# Changing a minibinder against a DUF7053 protein

Our target was a DUF7053 domain-containing protein from Teratosphaeriaceae.

Target sequence: MFRTTFHNTVTDPIPVNVDSKGVVDLLHDHSFLITMSPIVTRHSEVSRDPVTQKVTYDVWENLDLLPFGLWKYELRFTAAFENKADGVITHIEAPMGFQSKADYTVRGKQGFEESGAMELNEAIESSCSHIFRPFVEWTMVPVRRKMHAQIIARAHEMQHGIQS

Starting minibinder: NDPEDEGLSPEEKEPARISRMIPRVVARVRDDFAAAGEDPSEQEFIRAGFITAVASGLPPEATMGLVIAIRIFHQ

Predicted complex (target, then binder):
């Protein structure tokens, strides 16, 4: 089975009424990122690199594959997080050789840095069997935009003291 | 004798067929939800993807790979 590696970049503006530091704080909250999906049932820290402060977690999810809960497939994967001053680097390793590395950066909007406008950038490197590439590559952008919107919305909620 | 298999050796035909099926399964699931006016949850989409893949004749390993791909890259 031949493997392929491919890259995507997704950039979304951070609204002026949302504190970009709050977005960075959420990117540093590994449990928030892991549990954004309600499918995740549990996660636990597996290791912590004392030099880089990279933290690796096991993550478990139940996928309901048949109606009426007749079959729940438990998916386990690892998620590693390395915080940086303006974001986080993530590495997902899943069964069947699926891998995803993402570099999240909160930065001044390119070309408009003097305006104070901010953006969330995600640079993604994906690896899988070539038979899945068309699906993965085609769906990447809209899915990541939804995820970015959730992170930004949560930062806005926390900025105004809203808890969910 | 699928015309999309022209020039492929026999051992290349099955992987090529599977590679073409995967996007078609996902597109059908999305189109079905859109036609119903529904915005599925992640679990609903994954389940529909699994069922549609099986019904389309996708082999078990490729079906599970598709399910995992949906979850991992839609995280």
């Amino acid at each position: 089975m031949f493997r392929t590696t491919f890259h995507n970049t997704v950039t979304d503006p951070i609204p002026v009424n949302v504190d970009s530091k709050g977005v960075v704080d959420l990117l540093h909250d590994h449990s928030f990122l892991i549990t954004m999906s309600p499918i995740v049932t549990r996660h636990s820290e597996v290791s912590r690199d004392p030099v880089t402060q990279k933290v690796t977690y096991d993550v478990w999810e139940n996928l309901d594959l048949l109606p009426f809960g007749l079959w729940k497939y438990e998916l386990r994967f690892t998620a590693a997080f390395e915080n940086k001053a303006d974001g986080v680097i993530t590495h997902i390793e899943a069964p069947m050789g699926f891998q995803s590395k993402a570099d999240y950066t909160v930065r001044g909007k390119q070309g408009f840095e003097e305006s104070g406008a901010m953006e969330l950038n995600e640079a993604i490197e994906s690896s899988c069997s070539h038979i899945f590439r068309p699906f993965v590559e085609w769906t990447m952008v809209p899915v990541r935009r939804k995820m970015h919107a959730q992170i930004i919305a949560r930062a806005h909620e926390m900025q105004h003291g809203i808890q969910s | 004798n699928d015309p999309e298999d022209e020039g492929l050796s026999p051992e290349e035909k099955e992987p090529a067929r599977i590679s073409r099926m995967i996007p078609r399964v996902v597109a059908r699931v999305r189109d079905d939800f859109a036609a119903a006016g529904e915005d599925p949850s992640e679990q609903e989409f994954i389940r529909a993807g699994f069922i549609t893949a099986v019904a389309s004749g996708l082999p078990p390993e490729a079906t599970m790979g598709l399910v995992i791909a949906i979850r991992i890259f839609h995280q």

All structures and binding effects here were computed, and it would take experiments to confirm them.

## Trial 1: R71A

In silico, the R71A variant's affinity improved over the starting design. On binder helix 3, arginine had made a salt bridge to target E61, hydrogen-bonded to S37 and touched L75. Alanine traded all that for contact with target L63. Perhaps fitting a long, charged side chain beside those leucines cost more than its polar bonds repaid. This variant became our reference, the design on which further changes were made.

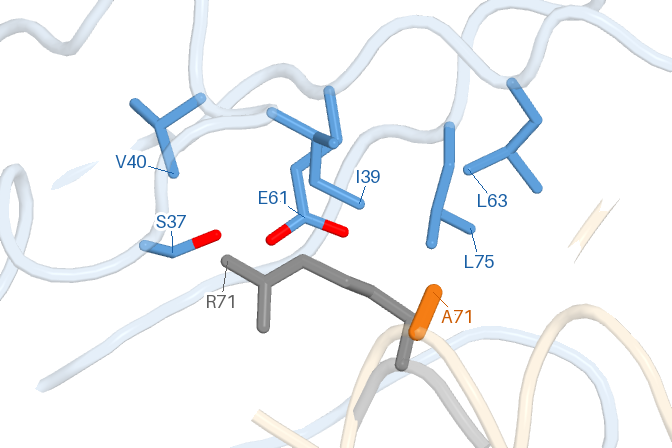
R71A, with the old side chain gray, the new one orange, and target residues including S37, E61 and L63 blue. Dashes in these pictures mark polar contacts in a single prediction; only those that persist from model to model count as bonds in the text.

## Trial 2: R47W/E61F

R47W/E61F was evaluated for binding, and the prediction was strongly unfavorable. Binder R47, on helix 2, had hydrogen-bonded to the target's D64 backbone and lain along L65, L66 and P67. The binder's E61, on helix 3, had only grazed target M96. The variant could not be placed reliably, so we could blame neither aromatic residue in particular.

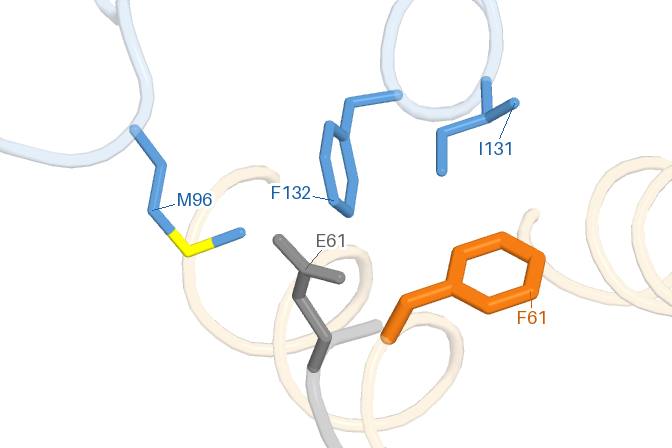
E61F near target M96, I131 and F132, with the variant overlaid on the reference pose.

## Trial 3: A69G

As a result of A69G, predicted affinity was lost. Alanine's methyl group on helix 3 had rested against target F98 and F135, which glycine hardly reached. The likely cost was lost hydrophobic packing, perhaps along with a floppier helix.

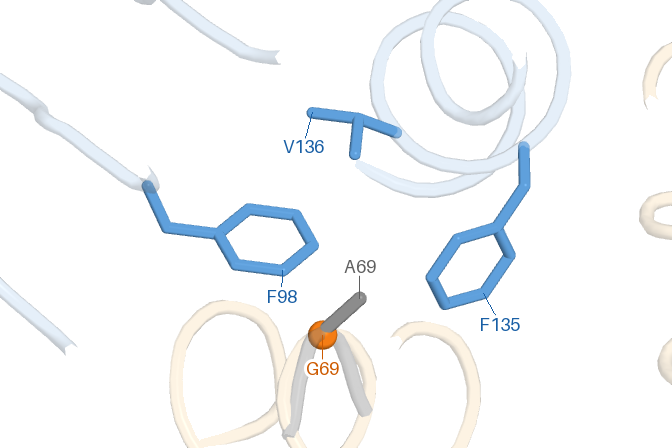
A69G beside target F98, F135 and V136.

## Trial 4: I46M/E61D

In the I46M/E61D variant, the binder's modelled hold was weaker. Methionine on helix 2 kept isoleucine's contact with target L63 and added L65, while aspartate, like glutamate, only brushed target M96. Binder R47 even gained a salt bridge to target D64, so the contacts did not explain the decline.

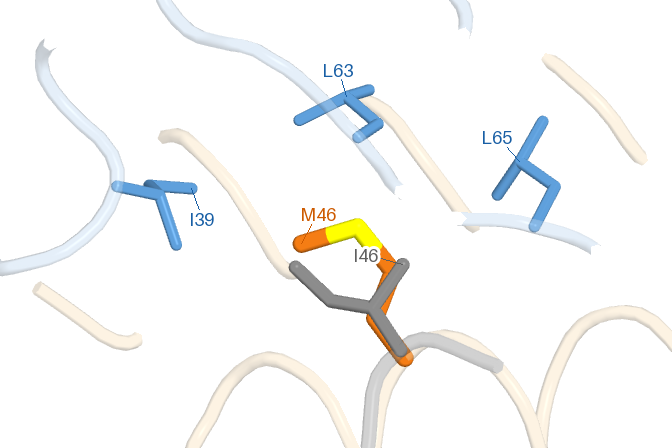
I46M beside target I39, L63 and L65.

## Trial 5: P15A

The P15A variant was predicted to be about as good a binder as the reference. Proline and alanine on helix 1 both skimmed target H130 and I131, suggesting that little depended on the proline ring. Our reference remained R71A.

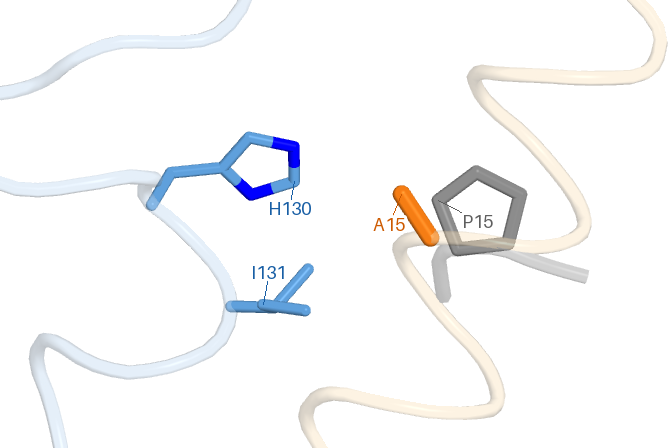
P15A near target H130 and I131.

## Trial 6: E61D/I70R

The computed affinity of E61D/I70R declined relative to the reference. Binder position 61 again stayed at the fringe of target M96. On helix 3, arginine met target F135 as isoleucine had, but brought a charge to a hydrophobic contact. That may have hurt, although E61D had now appeared in two weaker variants and could not be cleared.

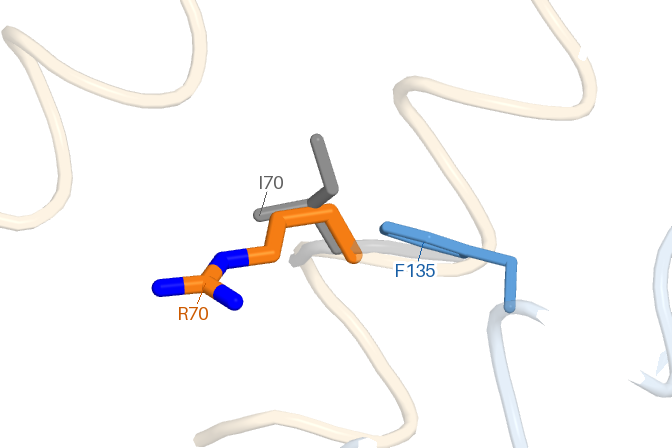
I70R beside target F135.

## Trial 7: P15R/G65N

For P15R/G65N, the predicted effect on binding was strongly unfavorable. Arginine found no stable partner. On helix 3, glycine had sat just at the edge of target M96, F98 and F132. Asparagine pressed against M96 and F132, and binder I68 lost its contact with target M96. This suggested crowding, though the two changes were not separated.

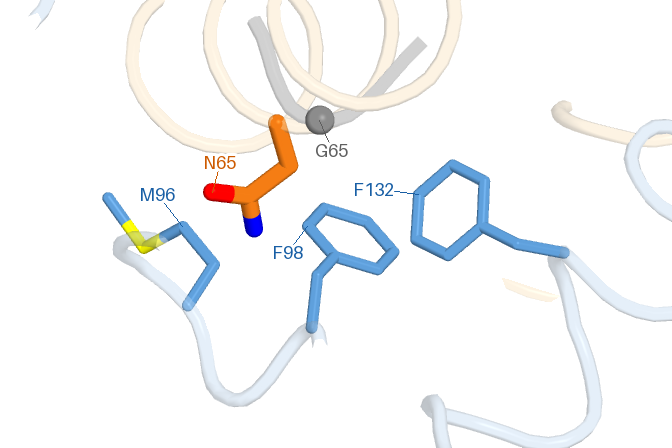
G65N among target M96, F98 and F132.

## Trial 8: I68M/A69L

With I68M/A69L, modelled affinity was lost. On helix 3, methionine kept target L75 but exchanged M96 and F98 for A94 and P95, while leucine added target F132 to alanine's contacts. Binder F50, V67 and I72 each lost a contact. Together, the new side chains may have disturbed an already close fit.

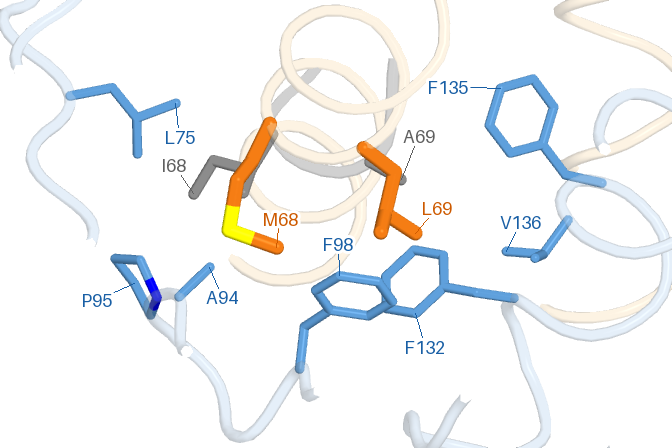
I68M/A69L with target residues including L75, F98, F132 and F135.

## Trial 9: P23L/F73M

In the P23L/F73M variant, the binder's predicted hold was stronger. Leucine on helix 1 kept target P134 and added F135. Near the end of helix 3, methionine gave up phenylalanine's contacts with target F98 and S100, kept V136 and M140, and reached F135, T139 and V143. Its backbone also hydrogen-bonded to target R144.

A flexible methionine may have followed this largely nonpolar target helix better, and removing proline may have steadied helix 1. Neither change was tested alone, and both entered the reference.

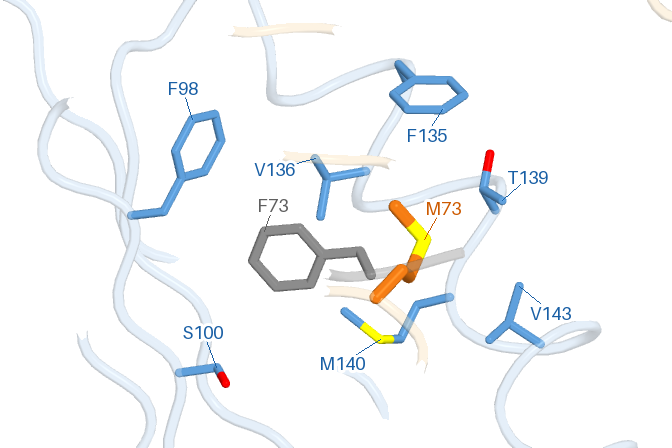
F73M with target residues including F98, F135, M140 and V143.

## Trial 10: Q75H

In silico, the Q75H variant's affinity was on par with the new reference. The binder's terminal glutamine had hydrogen-bonded to the target's I34 backbone and leaned on F77 and I92. Histidine touched all three and hydrogen-bonded to target E61 instead. It looked like an even exchange and was not kept.

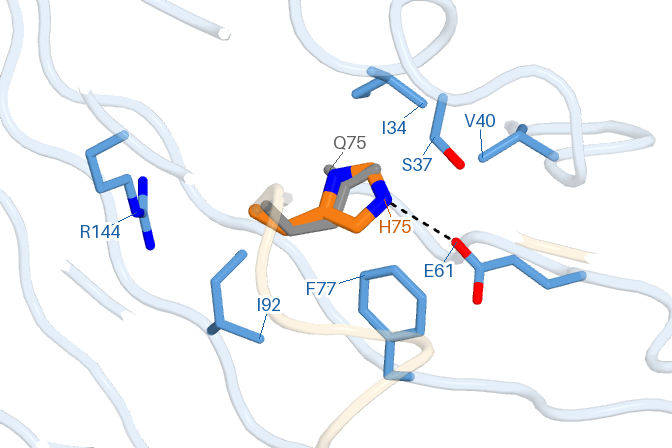
Q75H with target residues including I34, E61, F77 and I92.

## Trial 11: G65L/M73Q

G65L/M73Q was evaluated next, and the computed effect on binding was strongly unfavorable. Leucine pushed against target M96 and F132, much as asparagine had, while glutamine retained only target V143 from methionine's broad patch. Crowding at binder position 65, lost hydrophobic packing at 73, or both could have been responsible.

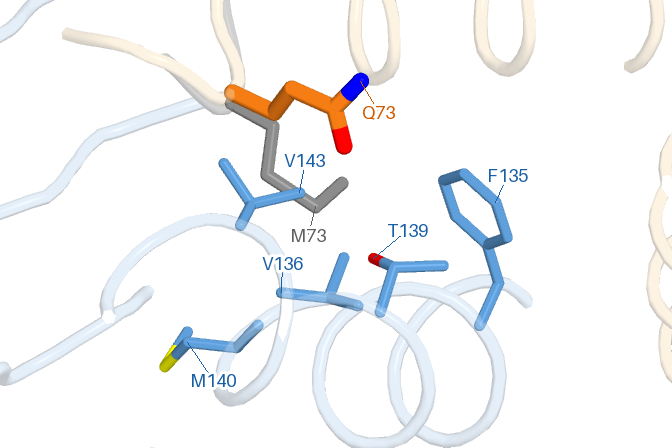
M73Q beside target F135, V136, T139, M140 and V143.

## Trial 12: S19E

As a result of S19E, much predicted affinity was lost. In the reference, this helix 1 serine hydrogen-bonded to the backbone of target I131. Glutamate touched target I131 and P134 but lost that bond, and binder L23 lost contact with target F135. A longer, charged side chain was probably a poor substitute for a small hydroxyl so near the target's backbone.

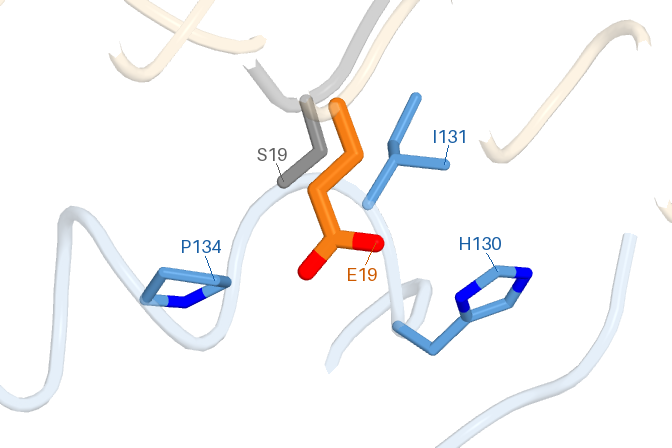
S19E beside target H130, I131 and P134.

## Trial 13: F50Y/Q75H

The F50Y/Q75H variant was modelled as about as good a binder as the reference, which stayed in place. Histidine repeated its earlier contacts. Tyrosine on helix 2 kept target L65 and W71 and added L66, as phenylalanine had with Q75H alone. The extra hydroxyl therefore seemed tolerated, with no clear benefit.

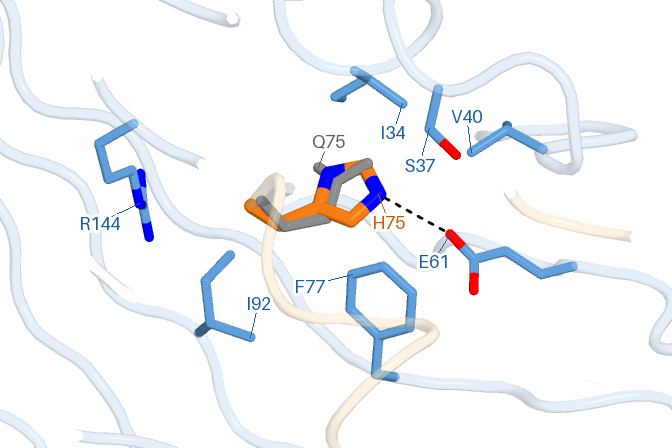
Q75H in the paired variant, with target residues including I34, E61, F77 and I92.

## Trial 14: P15G/G49V

The computed affinity of P15G/G49V improved over the reference, and both changes were carried forward. Proline had by now settled against target H130, whereas glycine only grazed H130 and I131. Binder position 49 made no consistent target contact before or after. The contacts thus offered no explanation. Valine might have supported helix 2 within the binder, but that remained conjecture.

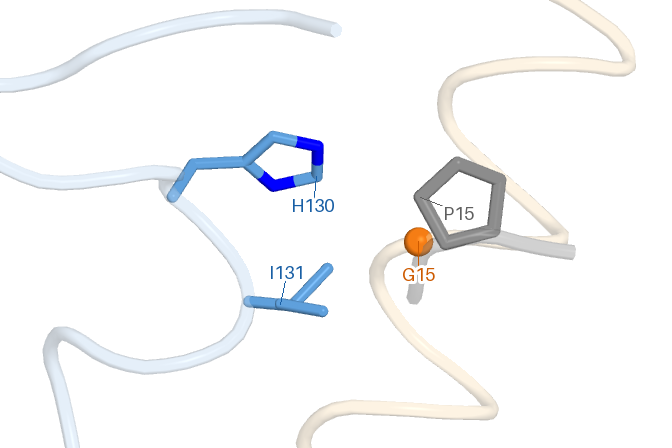
P15G near target H130 and I131.

## Trial 15: A62L/Q75E

In the A62L/Q75E variant, the binder's expected hold was weaker. Leucine on helix 3 reached target I131, which alanine had only brushed, but binder I22 lost that same partner. Glutamate exchanged hydrogen bonds with target I34 and R144 for one with S37, lost I92, and sat near the target's E61. Repulsion between those negative charges was plausible, though leucine may have contributed.

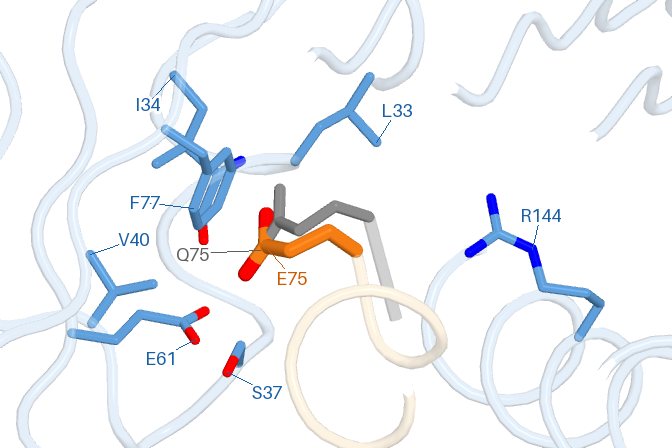
Q75E with target residues including I34, S37, E61 and R144.

## Trial 16: G65R

The G65R variant was predicted to be a far worse binder than the reference. Arginine lay against target M96, F98 and F132, which glycine had scarcely touched, while binder I22, I68 and M73 each lost a contact. Here position 65 was changed alone. Since polar, hydrophobic and charged replacements had all accompanied large declines, lack of room was the simplest inference.

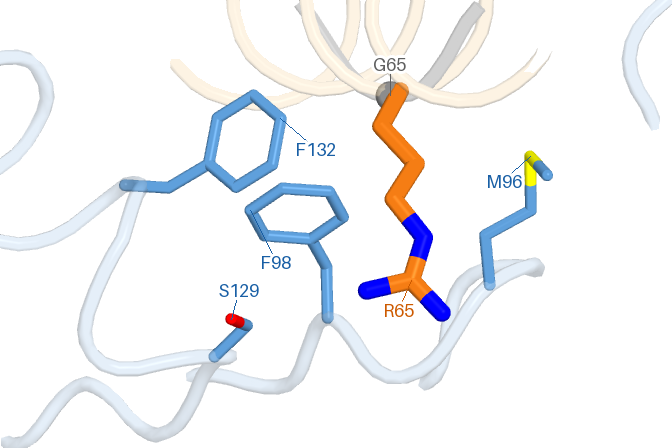
G65R among target M96, F98, S129 and F132.

## The design with P15G/P23L/G49V/R71A/F73M

The best design came from trial 14. Its predicted binding was far better than the start's, and its interface was modelled with confidence.

Final sequence: NDPEDEGLSPEEKEGARISRMILRVVARVRDDFAAAGEDPSEQEFIRAVFITAVASGLPPEATMGLVIAIAIMHQ

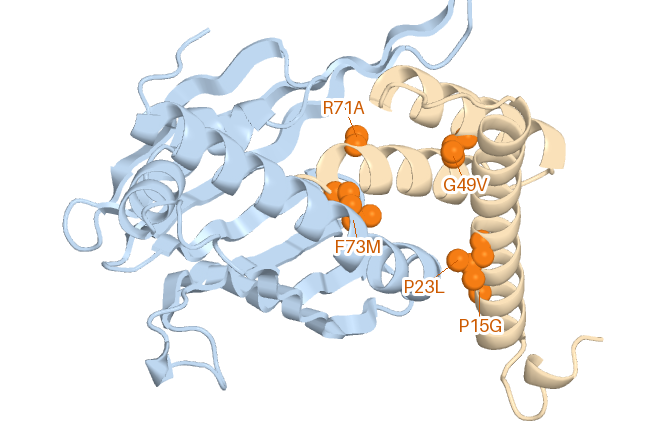
The final complex, with the target pale blue, the binder pale orange and side chains that differ from the start as orange spheres.

So what did this target want? The predictions favored a closely fitted, mostly hydrophobic face. On helix 1, binder I22, L23 and V26 gathered around target F135, while the small S19 bonded to the target's backbone. On helix 2, binder Q43 supplied hydrogen bonds, and R47 and an aromatic residue at 50 covered the loop around target L65. On helix 3, binder I68, A69 and I72 met target F98, with alanine preferred to arginine at 71. Binder M73, introduced together with L23, stretched from target F135 to V143. At binder position 75, glutamine and histidine served about equally.

The predictions argued against enlarging binder G65, removing the methyl of A69 and putting glutamate at 19. Less certainly, because the changes came in pairs, they disfavored charge at 70, glutamine at 73, an acid at 75 and reshaping 68 and 69 together. Above all, they favored side chains that fitted without costing their neighbors contact with the target.